# Editing an antibody against a VOC domain-containing protein

The target is a VOC domain-containing protein from the Terrabacteria group: MALRTKTHWIGVVLDAPDARDLARFYERLLGWTIYGDEANWVTLAPSKDAGYNLAFQTEPKYQRPVWPAEDGKPQMSMHLDLEVDDLEQAVEHAVQAGAEPAEFQPQQNVRVMLDPAGHPFCLYVDDPPTADK

The starting antibody Fv (heavy chain H: and light chain L:, each numbered sequentially, with target residues unprefixed) is: VH: EVQLVESGGGLVQPGGSLRLSCAASGFTINDYAIHWVRQAPGKGLEWVGAIWALVGYTNYADSVKGRFTISADTSKNTAYLQMNSLRAEDTAVYYCARVSEETGRYGWGYWGQGTLVTVSS VL: DIQMTQSPSSLSASVGDRVTITCRASQVISNYLAWYQQKPGKAPKLLIYAASTLQSGVPSRFSGSGSGTDFTLTISSLQPEDFATYYCQQSNRLPRTFGQGTKVEIK

Folding the sequences together gives this model.
């Protein structure tokens, strides 16, 4: 029997050194709306009825994840995958929003980006790796 | 083994141009950002710019924007620093560098030997 | 741009001394800080990355500490081969920036 949720709502919470700063980055990146805004807790969703959100929580002991993973270092554990129409345009937009490409880029149809708190996230297109490379 | 080798340095007059090469071996240049760092005689290290070849992204220090261009030729596994409108203050040893491990650490454990550029009349 | 300020600019020390070099960032850089050693006529050599992680092949007498804005490189017992110039470098933001360097000389 599955967990019974009242509204099928799901939220993903990201830790950050400053919840508001990180939330503003994702607001610029995604064009979503901030629906909760406290100093240490901010929520972001496409609409109030979306059924899902991102949330940002200030963590005073926050440590930037190391990606790719290294023994004994903070791992990313989870990351956002964002499907886009055009990788070059998406990277340009993400950089303008405040992201940076990761130093290591092993996949043709994926761009690994770092948000301002250092979380890796992926921009991808839903095409298979192809023979044109 | 990962190696980076710079070449193309030399003596050039102010206003002139020079193209430096950073030849990579032991890895595919497309997989890693390649950074350019310079050091004027008797001075500290200064980041010049970098290329993420797979991404098609470059970034430059303000001191060189509009004058320097970084590019890569993946078929030759080589990054380039095209330096235009050179000034006396561009006189330096130029290094290229890459992050130490494919694990994404932000330390540059791989450096070339450097190539000297002298901008003088 | 993030400015990196090292202290001291130079120091004189004897073999066996404990040496401490500090580096301050003008804004928070988390642990995105590296330390390099450079000898005359040579490329910089990575010692420490991620503020405190020792690069492979670097002697354990080197250690790094700090997070946020204040960082320290420590050499627990200075050896003759450690007389060099040391640089900190942040990788939290573009442009990457270095401290001005600390020259460690024989007393």
């Amino acid at each position: 029997m599955a967990l019974r949720t009242k509204t099928h709502w799901i939220g993903v919470v990201l830790d950050a050194p400053d919840a508001r700063d990180l939330a503003r980055f994702y607001e610029r990146l995604l064009g979503w709306t901030i629906y909760g805004d406290e100093a240490n807790w901010v929520t972001l969703a496409p609409s109030k009825d979306a059924g899902y959100n991102l949330a940002f929580q200030t963590e005073p002991k926050y440590q930037r994840p190391v990606w790719p993973a290294e023994d004994g270092k903070p791992q990313m554990s989870m990351h956002l995958d964002l499907e886009v129409d055009d990788l070059e345009q998406a990277v340009e937009h993400a950089v303008q929003a405040g992201a940076e490409p990761a130093e290591f880029q092993p996949q043709q149809n994926v761009r690994v980006m770092l948000d301002p708190a250092g979380h890796p996230f992926c921009l991808y297109v839903d095409d298979p790796p192809t023979a044109d490379k | 083994e990962v190696q980076l080798v710079e070449s193309g340095g030399g003596l050039v007059q102010p206003g002139g141009s020079l193209r430096l090469s950073c030849a990579a071996s032991g890895f595919t240049i497309n997989d890693y950002a390649i950074h350019w760092v310079r050091q004027a005689p008797g001075k500290g290290l200064e980041w010049v710019g970098a290329i993420w070849a797979l991404v098609g992204y470059t970034n430059y220090a303000d001191s060189v924007k509009g004058r320097f261009t970084i590019s890569a030729d993946t078929s030759k596994n080589t990054a380039y620093l095209q330096m235009n409108s050179l000034r006396a203050e561009d006189t330096a040893v130029y290094y290229c560098a890459r992050v130490s491990e494919e694990t994404g650490r932000y330390g540059w454990g791989y450096w070339g030997q450097g190539t000297l550029v002298t901008v003088s009349s | 741009d993030i400015q990196m300020t090292q202290s001291p600019s130079s120091l004189s020390a004897s073999v066996g001394d404990r040496v401490t070099i500090t580096c301050r960032a003008s804004q928070v850089i988390s642990n995105y800080l590296a330390w390099y050693q450079q000898k005359p006529g040579k490329a910089p050599k990575l010692l420490i990355y991620a503020a405190s992680t020792l690069q492979s092949g670097v002697p354990s007498r080197f250690s790094g500490s700090g997070s946020g804005t204040d960082f320290t490189l420590t050499i627990s017992s200075l050896q003759p081969e450690d007389f060099a110039t040391y640089y900190c470098q942040q990788s939290n933001r573009l442009p990457r920036t270095f401290g001005q360097g600390t020259k460690v000389e024989i007393k």

None of these binders has been made or assayed, so every structure and binding effect is a prediction.

## Contacts at P101, F104 and R64

In the starting design, H:Y57 lies against V95 and P101, while H:G104 grazes W67. What happens with H:Y57L and H:G104Y?

The mutant ranks worse, and the starting design remains the running best. The new tyrosine reaches P68 and F104, but the leucine keeps only P101. Losing V95 may outweigh the gain, or a large ring may fit poorly where glycine was.

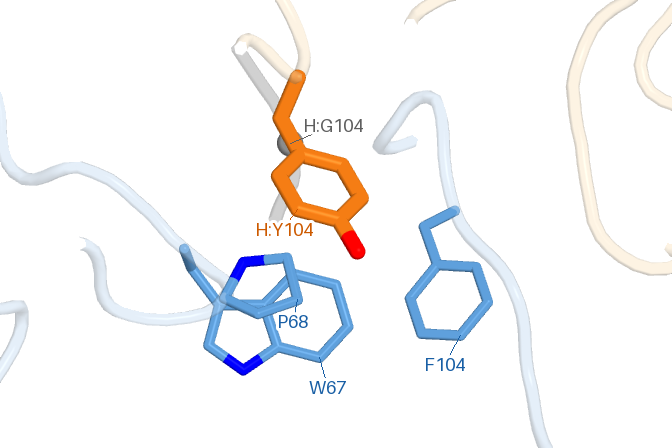
H:G104Y near W67, P68 and F104, with old side chains in gray, new ones in orange and target residues in blue. The close-ups each come from a single predicted structure, whose polar contacts are dashed; the discussion ignores those that don't recur across predictions.

H:D31 touches F104 and shares a backbone hydrogen bond with Q105, H:R105 has no steady contact, and L:Y49 hydrogen-bonds to E70. How do H:D31Y, H:R105W and L:Y49H fare?

Together they are expected to enhance affinity, giving a new running best. H:W105 settles against W67, P68 and F104, and H:Y31 adds P106 to the old contacts, although L:H49 only brushes E70. Covering a hydrophobic patch with tryptophan is a plausible cause, but no edit is tested alone.

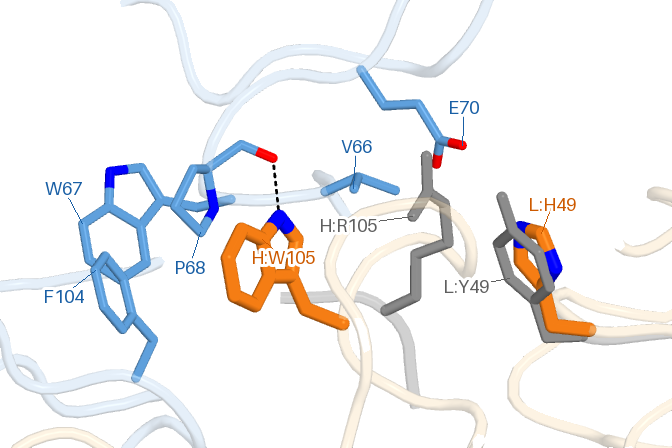
H:R105W and L:Y49H with V66, W67, P68, E70 and F104.

L:Y32 rests on R64 and hydrogen-bonds to it and to the P65 backbone, while L:S91 makes no lasting contact. What follows from L:Y32V and L:S91A?

This mutant is more likely to bind, by the model, and both edits are kept. The valine still meets R64 but forms neither hydrogen bond, and the alanine just reaches R64. These reduced contacts do not explain the gain.

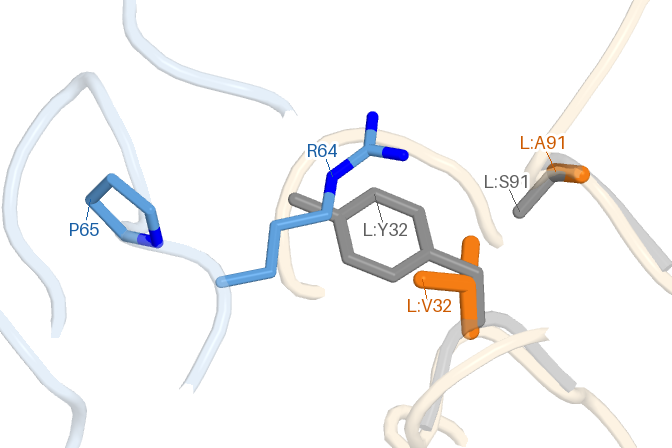
L:Y32V and L:S91A beside R64 and P65.

## The face from V91 to R111

H:L54 leans on Q105 and Q108, H:Y57 covers V95 and P101, and the H:G104 backbone now hydrogen-bonds to E70. What do H:L54G, H:Y57P and H:G104L do?

They are expected to reduce affinity and are dropped. Glycine retains only a backbone bond to R111, and proline touches V91 instead of the tyrosine's partners. H:L104 takes up P68 and F104, while H:W105 loses P68. Thinner packing in CDR-H2 and competition within CDR-H3 could both contribute.

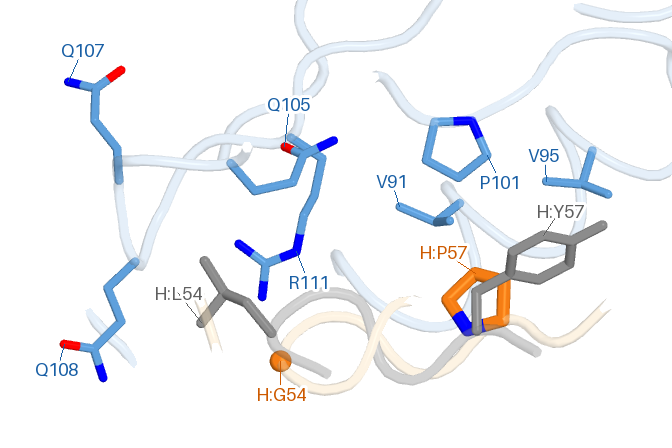
H:L54G and H:Y57P among V91, V95, P101, Q105, Q108 and R111.

H:Y32 sits against F104, and H:L54 against Q105 and Q108. How does a mutant with H:Y32R and H:L54A compare?

It ranks far worse than the running best. Arginine still reaches F104, but alanine loses both glutamines, and CDR-H3 gives up contacts with W67, P68 and E70. A flexible, charged side chain is probably a poor substitute for a ring beside F104, though the shorter H:A54 may share the blame.

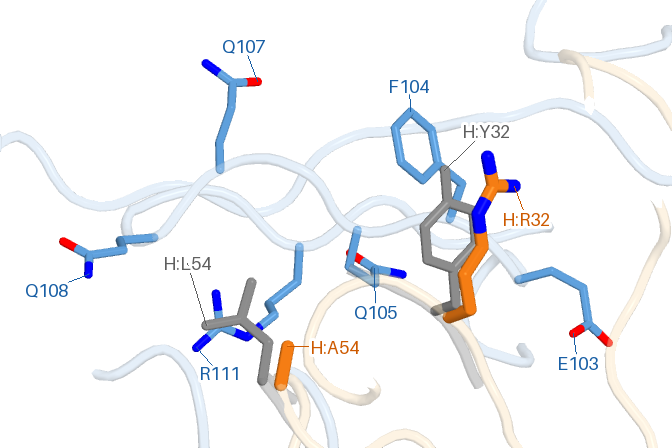
H:L54A and H:Y32R with E103, F104, Q105, Q108 and R111.

H:Y31 spans F104 and P106, and L:L94 contacts E100. What is the effect of H:Y31D and L:L94F?

By the model, binding becomes less likely, so neither edit stays. The aspartate holds only the backbone bond to Q105, and the phenylalanine still touches E100. H:W105 trades P68 and F104 for V66 and L114, which suggests that the hydrophobic patch is less well covered.

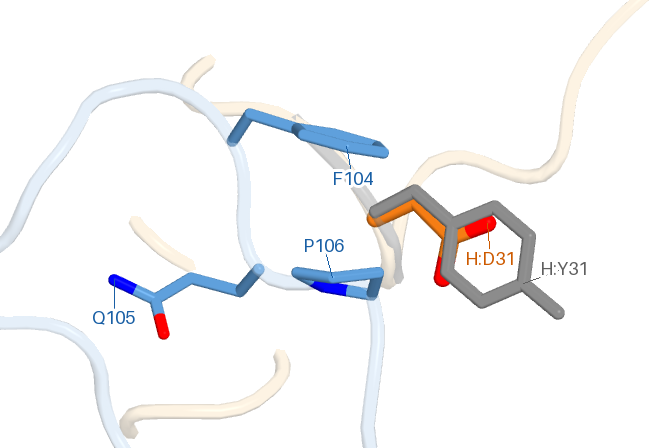
H:Y31D next to F104, Q105 and P106.

H:A33 nestles against E103 with a backbone-to-backbone hydrogen bond, H:W108 skims E103, and L:N92 hydrogen-bonds to R64. Where do H:A33Y, H:W108Y and L:N92R lead?

The mutant is much less likely to bind, by the model, and is discarded. No reliable bound arrangement emerges, so its contacts are unknown. Tyrosine may be too large for the close approach to E103, and the new arginine may repel R64.

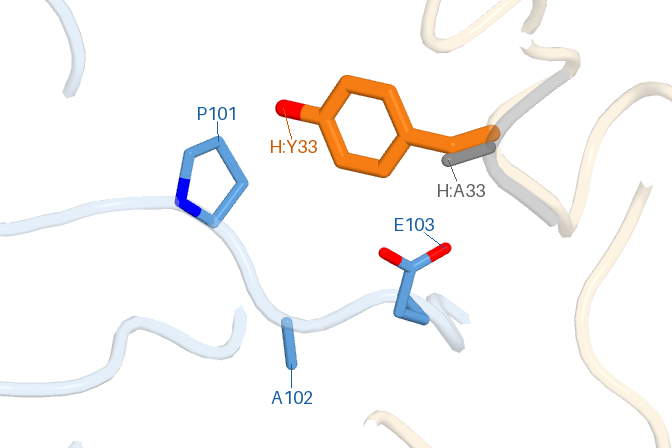
H:A33Y, overlaid on the earlier design's pose, with P101, A102 and E103.

H:Y31 touches F104 and P106, while L:R93 has only a glancing contact with E100. What comes of H:Y31S and L:R93N?

The ranking is about level, and the running best stands. Serine keeps the backbone bond to Q105 without the ring's packing, and asparagine remains marginal at E100. H:Y31 therefore seems dispensable, unless the light-chain edit offsets its loss.

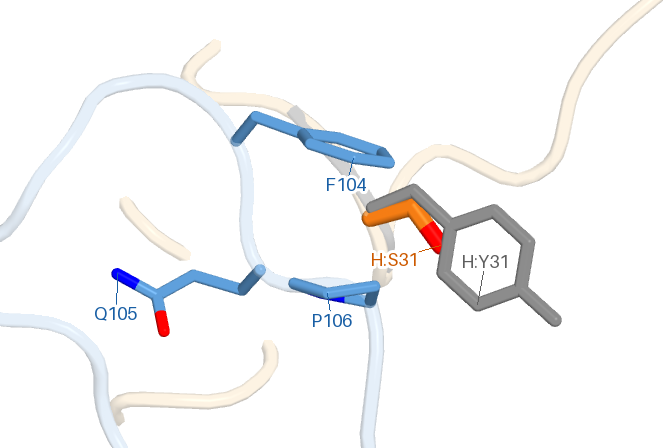
H:Y31S alongside F104, Q105 and P106.

## The E70 loop and neighboring contacts

H:A53 has no consistent partner on the target, whereas L:T53 touches and hydrogen-bonds to K73. How do H:A53S and L:T53Q turn out?

The pair ranks better and joins the running best. Serine makes no steady contact either, and glutamine scarcely reaches K73. Meanwhile L:H49 loses a hydrogen bond to E70, and H:E102 gains one through its backbone, despite bringing like charges together. Any benefit appears indirect, and the contacts leave its cause unclear.

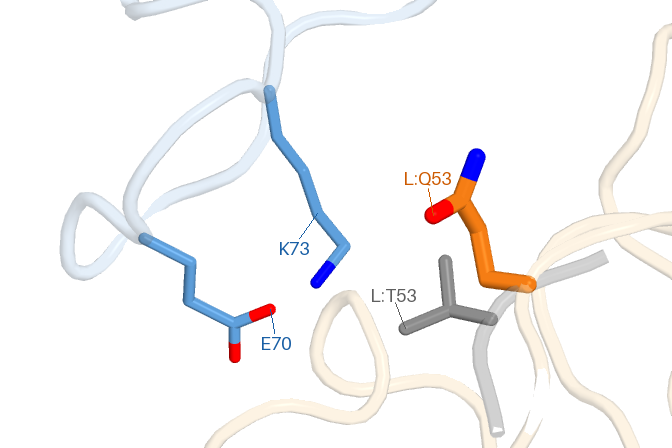
L:T53Q with E70 and K73.

H:G104 hydrogen-bonds to E70 through its backbone, and H:Y106 both rests on R64 and hydrogen-bonds to it. What results from H:G104W and H:Y106F?

They are expected to reduce affinity sharply and are not kept. Tryptophan presses against V66 and E70 without the backbone bond, phenylalanine lets go of R64, and H:W105 loses its bond to the P68 backbone. The bulky ring may disturb how CDR-H3 sits, though the lost R64 contact could also matter.

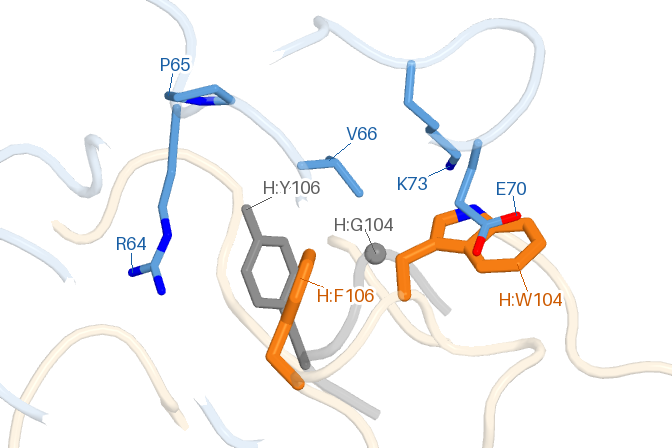
H:G104W and H:Y106F near R64, P65, V66, E70 and K73.

H:L54 contacts Q105, H:W108 lightly touches E103, and L:L94 lies on E100. What about H:L54I, H:W108F and L:L94I?

This mutant ranks worse, leaving the running best unchanged. H:I54 reaches Q105 and Q108, L:I94 adds a backbone bond to E100, and H:F108 loses only a faint contact. Nothing here accounts for the decline, although the edits might alter the antibody's own loop packing.

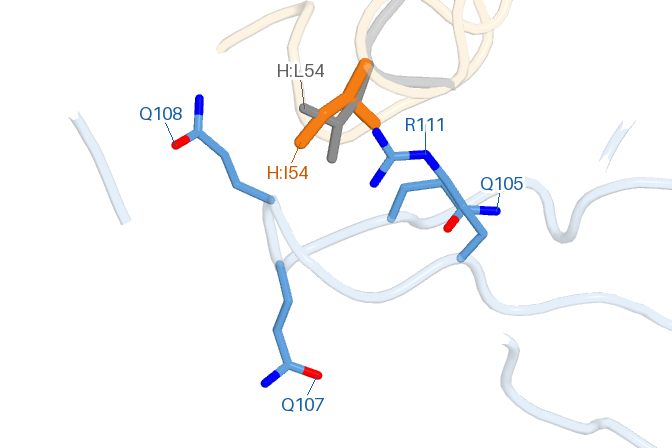
H:L54I with Q105, Q107, Q108 and R111.

H:G104 still has its backbone bond to E70, and H:Y106 its hold on R64. How do H:G104N and H:Y106H compare?

The model finds this mutant more likely to bind, and it becomes the running best. Asparagine preserves the E70 bond, touches V66 and K73, and hydrogen-bonds to K73. Histidine loses R64, just as phenylalanine did. That points to H:104 as the likely difference: a compact polar side chain seems to suit this charged loop better than tyrosine, leucine or tryptophan.

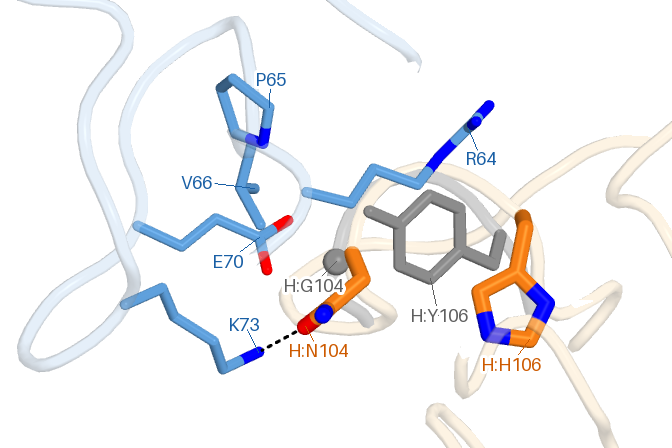
H:G104N and H:Y106H near R64, P65, V66, E70 and K73.

## Around E103 and F104

H:Y32 lies against F104, and L:R96 forms salt bridges with E100 and E103. What happens with H:Y32L and L:R96S?

The mutant ranks far worse and is set aside. The model cannot place it on the target with confidence. Serine cannot balance the two glutamates and leucine lacks an aromatic face for F104, so either edit could be responsible.

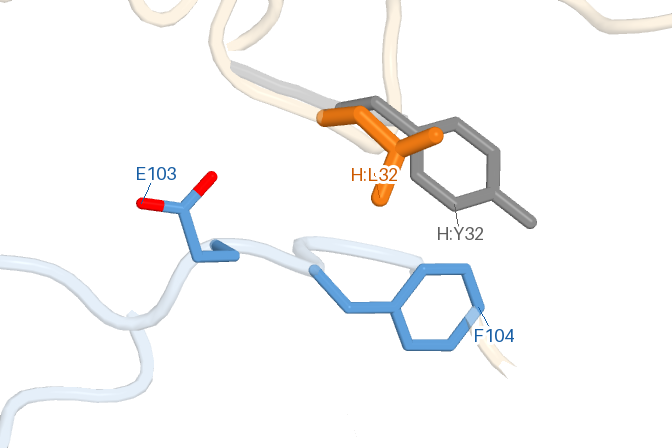
H:Y32L, overlaid on the earlier design's pose, with E103 and F104.

H:Y32 contacts F104, and its neighbor H:A33 fits against E103, backbone to backbone. What do H:Y32Q and H:A33V bring?

A large drop in affinity is expected, so the running best stands. Again the bound pose is too uncertain to read. Glutamine removes the ring beside F104, and branched valine may crowd the backbone pairing with E103.

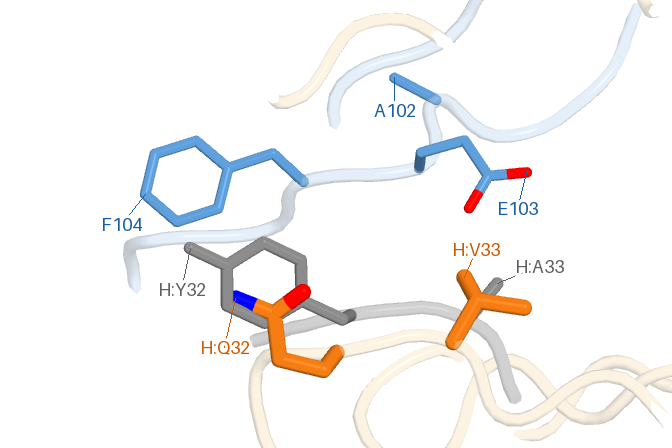
H:A33V and H:Y32Q with A102, E103 and F104.

## The complete interface

The overall best design carries H:D31Y, H:A53S, H:G104N, H:R105W, H:Y106H, L:Y32V, L:Y49H, L:T53Q and L:S91A. It ranks far better than the start, and its interface is predicted with confidence.

Its sequence is: VH: EVQLVESGGGLVQPGGSLRLSCAASGFTINYYAIHWVRQAPGKGLEWVGAIWSLVGYTNYADSVKGRFTISADTSKNTAYLQMNSLRAEDTAVYYCARVSEETNWHGWGYWGQGTLVTVSS VL: DIQMTQSPSSLSASVGDRVTITCRASQVISNVLAWYQQKPGKAPKLLIHAASQLQSGVPSRFSGSGSGTDFTLTISSLQPEDFATYYCQQANRLPRTFGQGTKVEIK

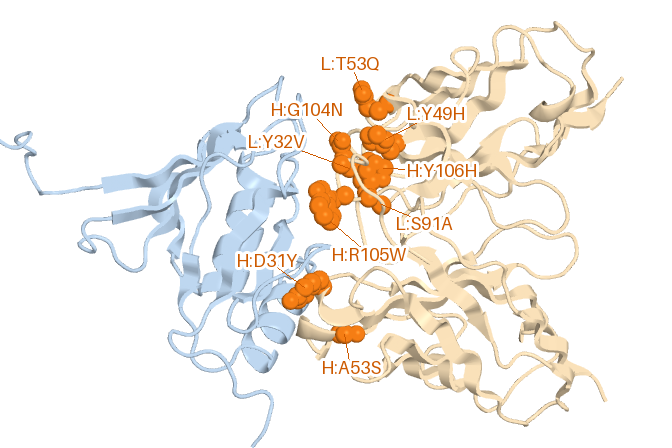
The final complex, with the target in pale blue, the binder in pale orange and side chains that differ from the start as orange spheres.

## What this target wants from a binder

The predictions favor a close fit along the loop from E100 to Q108. This means a small H:A33 pairing with the E103 backbone, H:H35 hydrogen-bonding to E103, a positive L:R96 bridging E100 and E103, and an aromatic H:Y32 against F104. H:W52, H:L54, H:V55 and H:Y57 extend the packing over P101, Q105, Q108 and the helix bearing V91 and V95.

In CDR-H3, they favor a large aromatic at H:105 covering W67, P68 and F104, beside a compact polar H:N104 bonding to E70 and K73. Tyrosine seems optional at H:31, L:32 and H:106.

The predictions argue against replacing H:Y32 or L:R96, enlarging H:A33, shrinking H:L54 or H:Y57, putting hydrophobic bulk at H:104, and placing a positive charge at L:92 beside R64. Even conservative swaps at H:54, H:108 and L:94 appear only in mutants that rank worse. Because every mutant combines edits, each of these preferences remains an inference.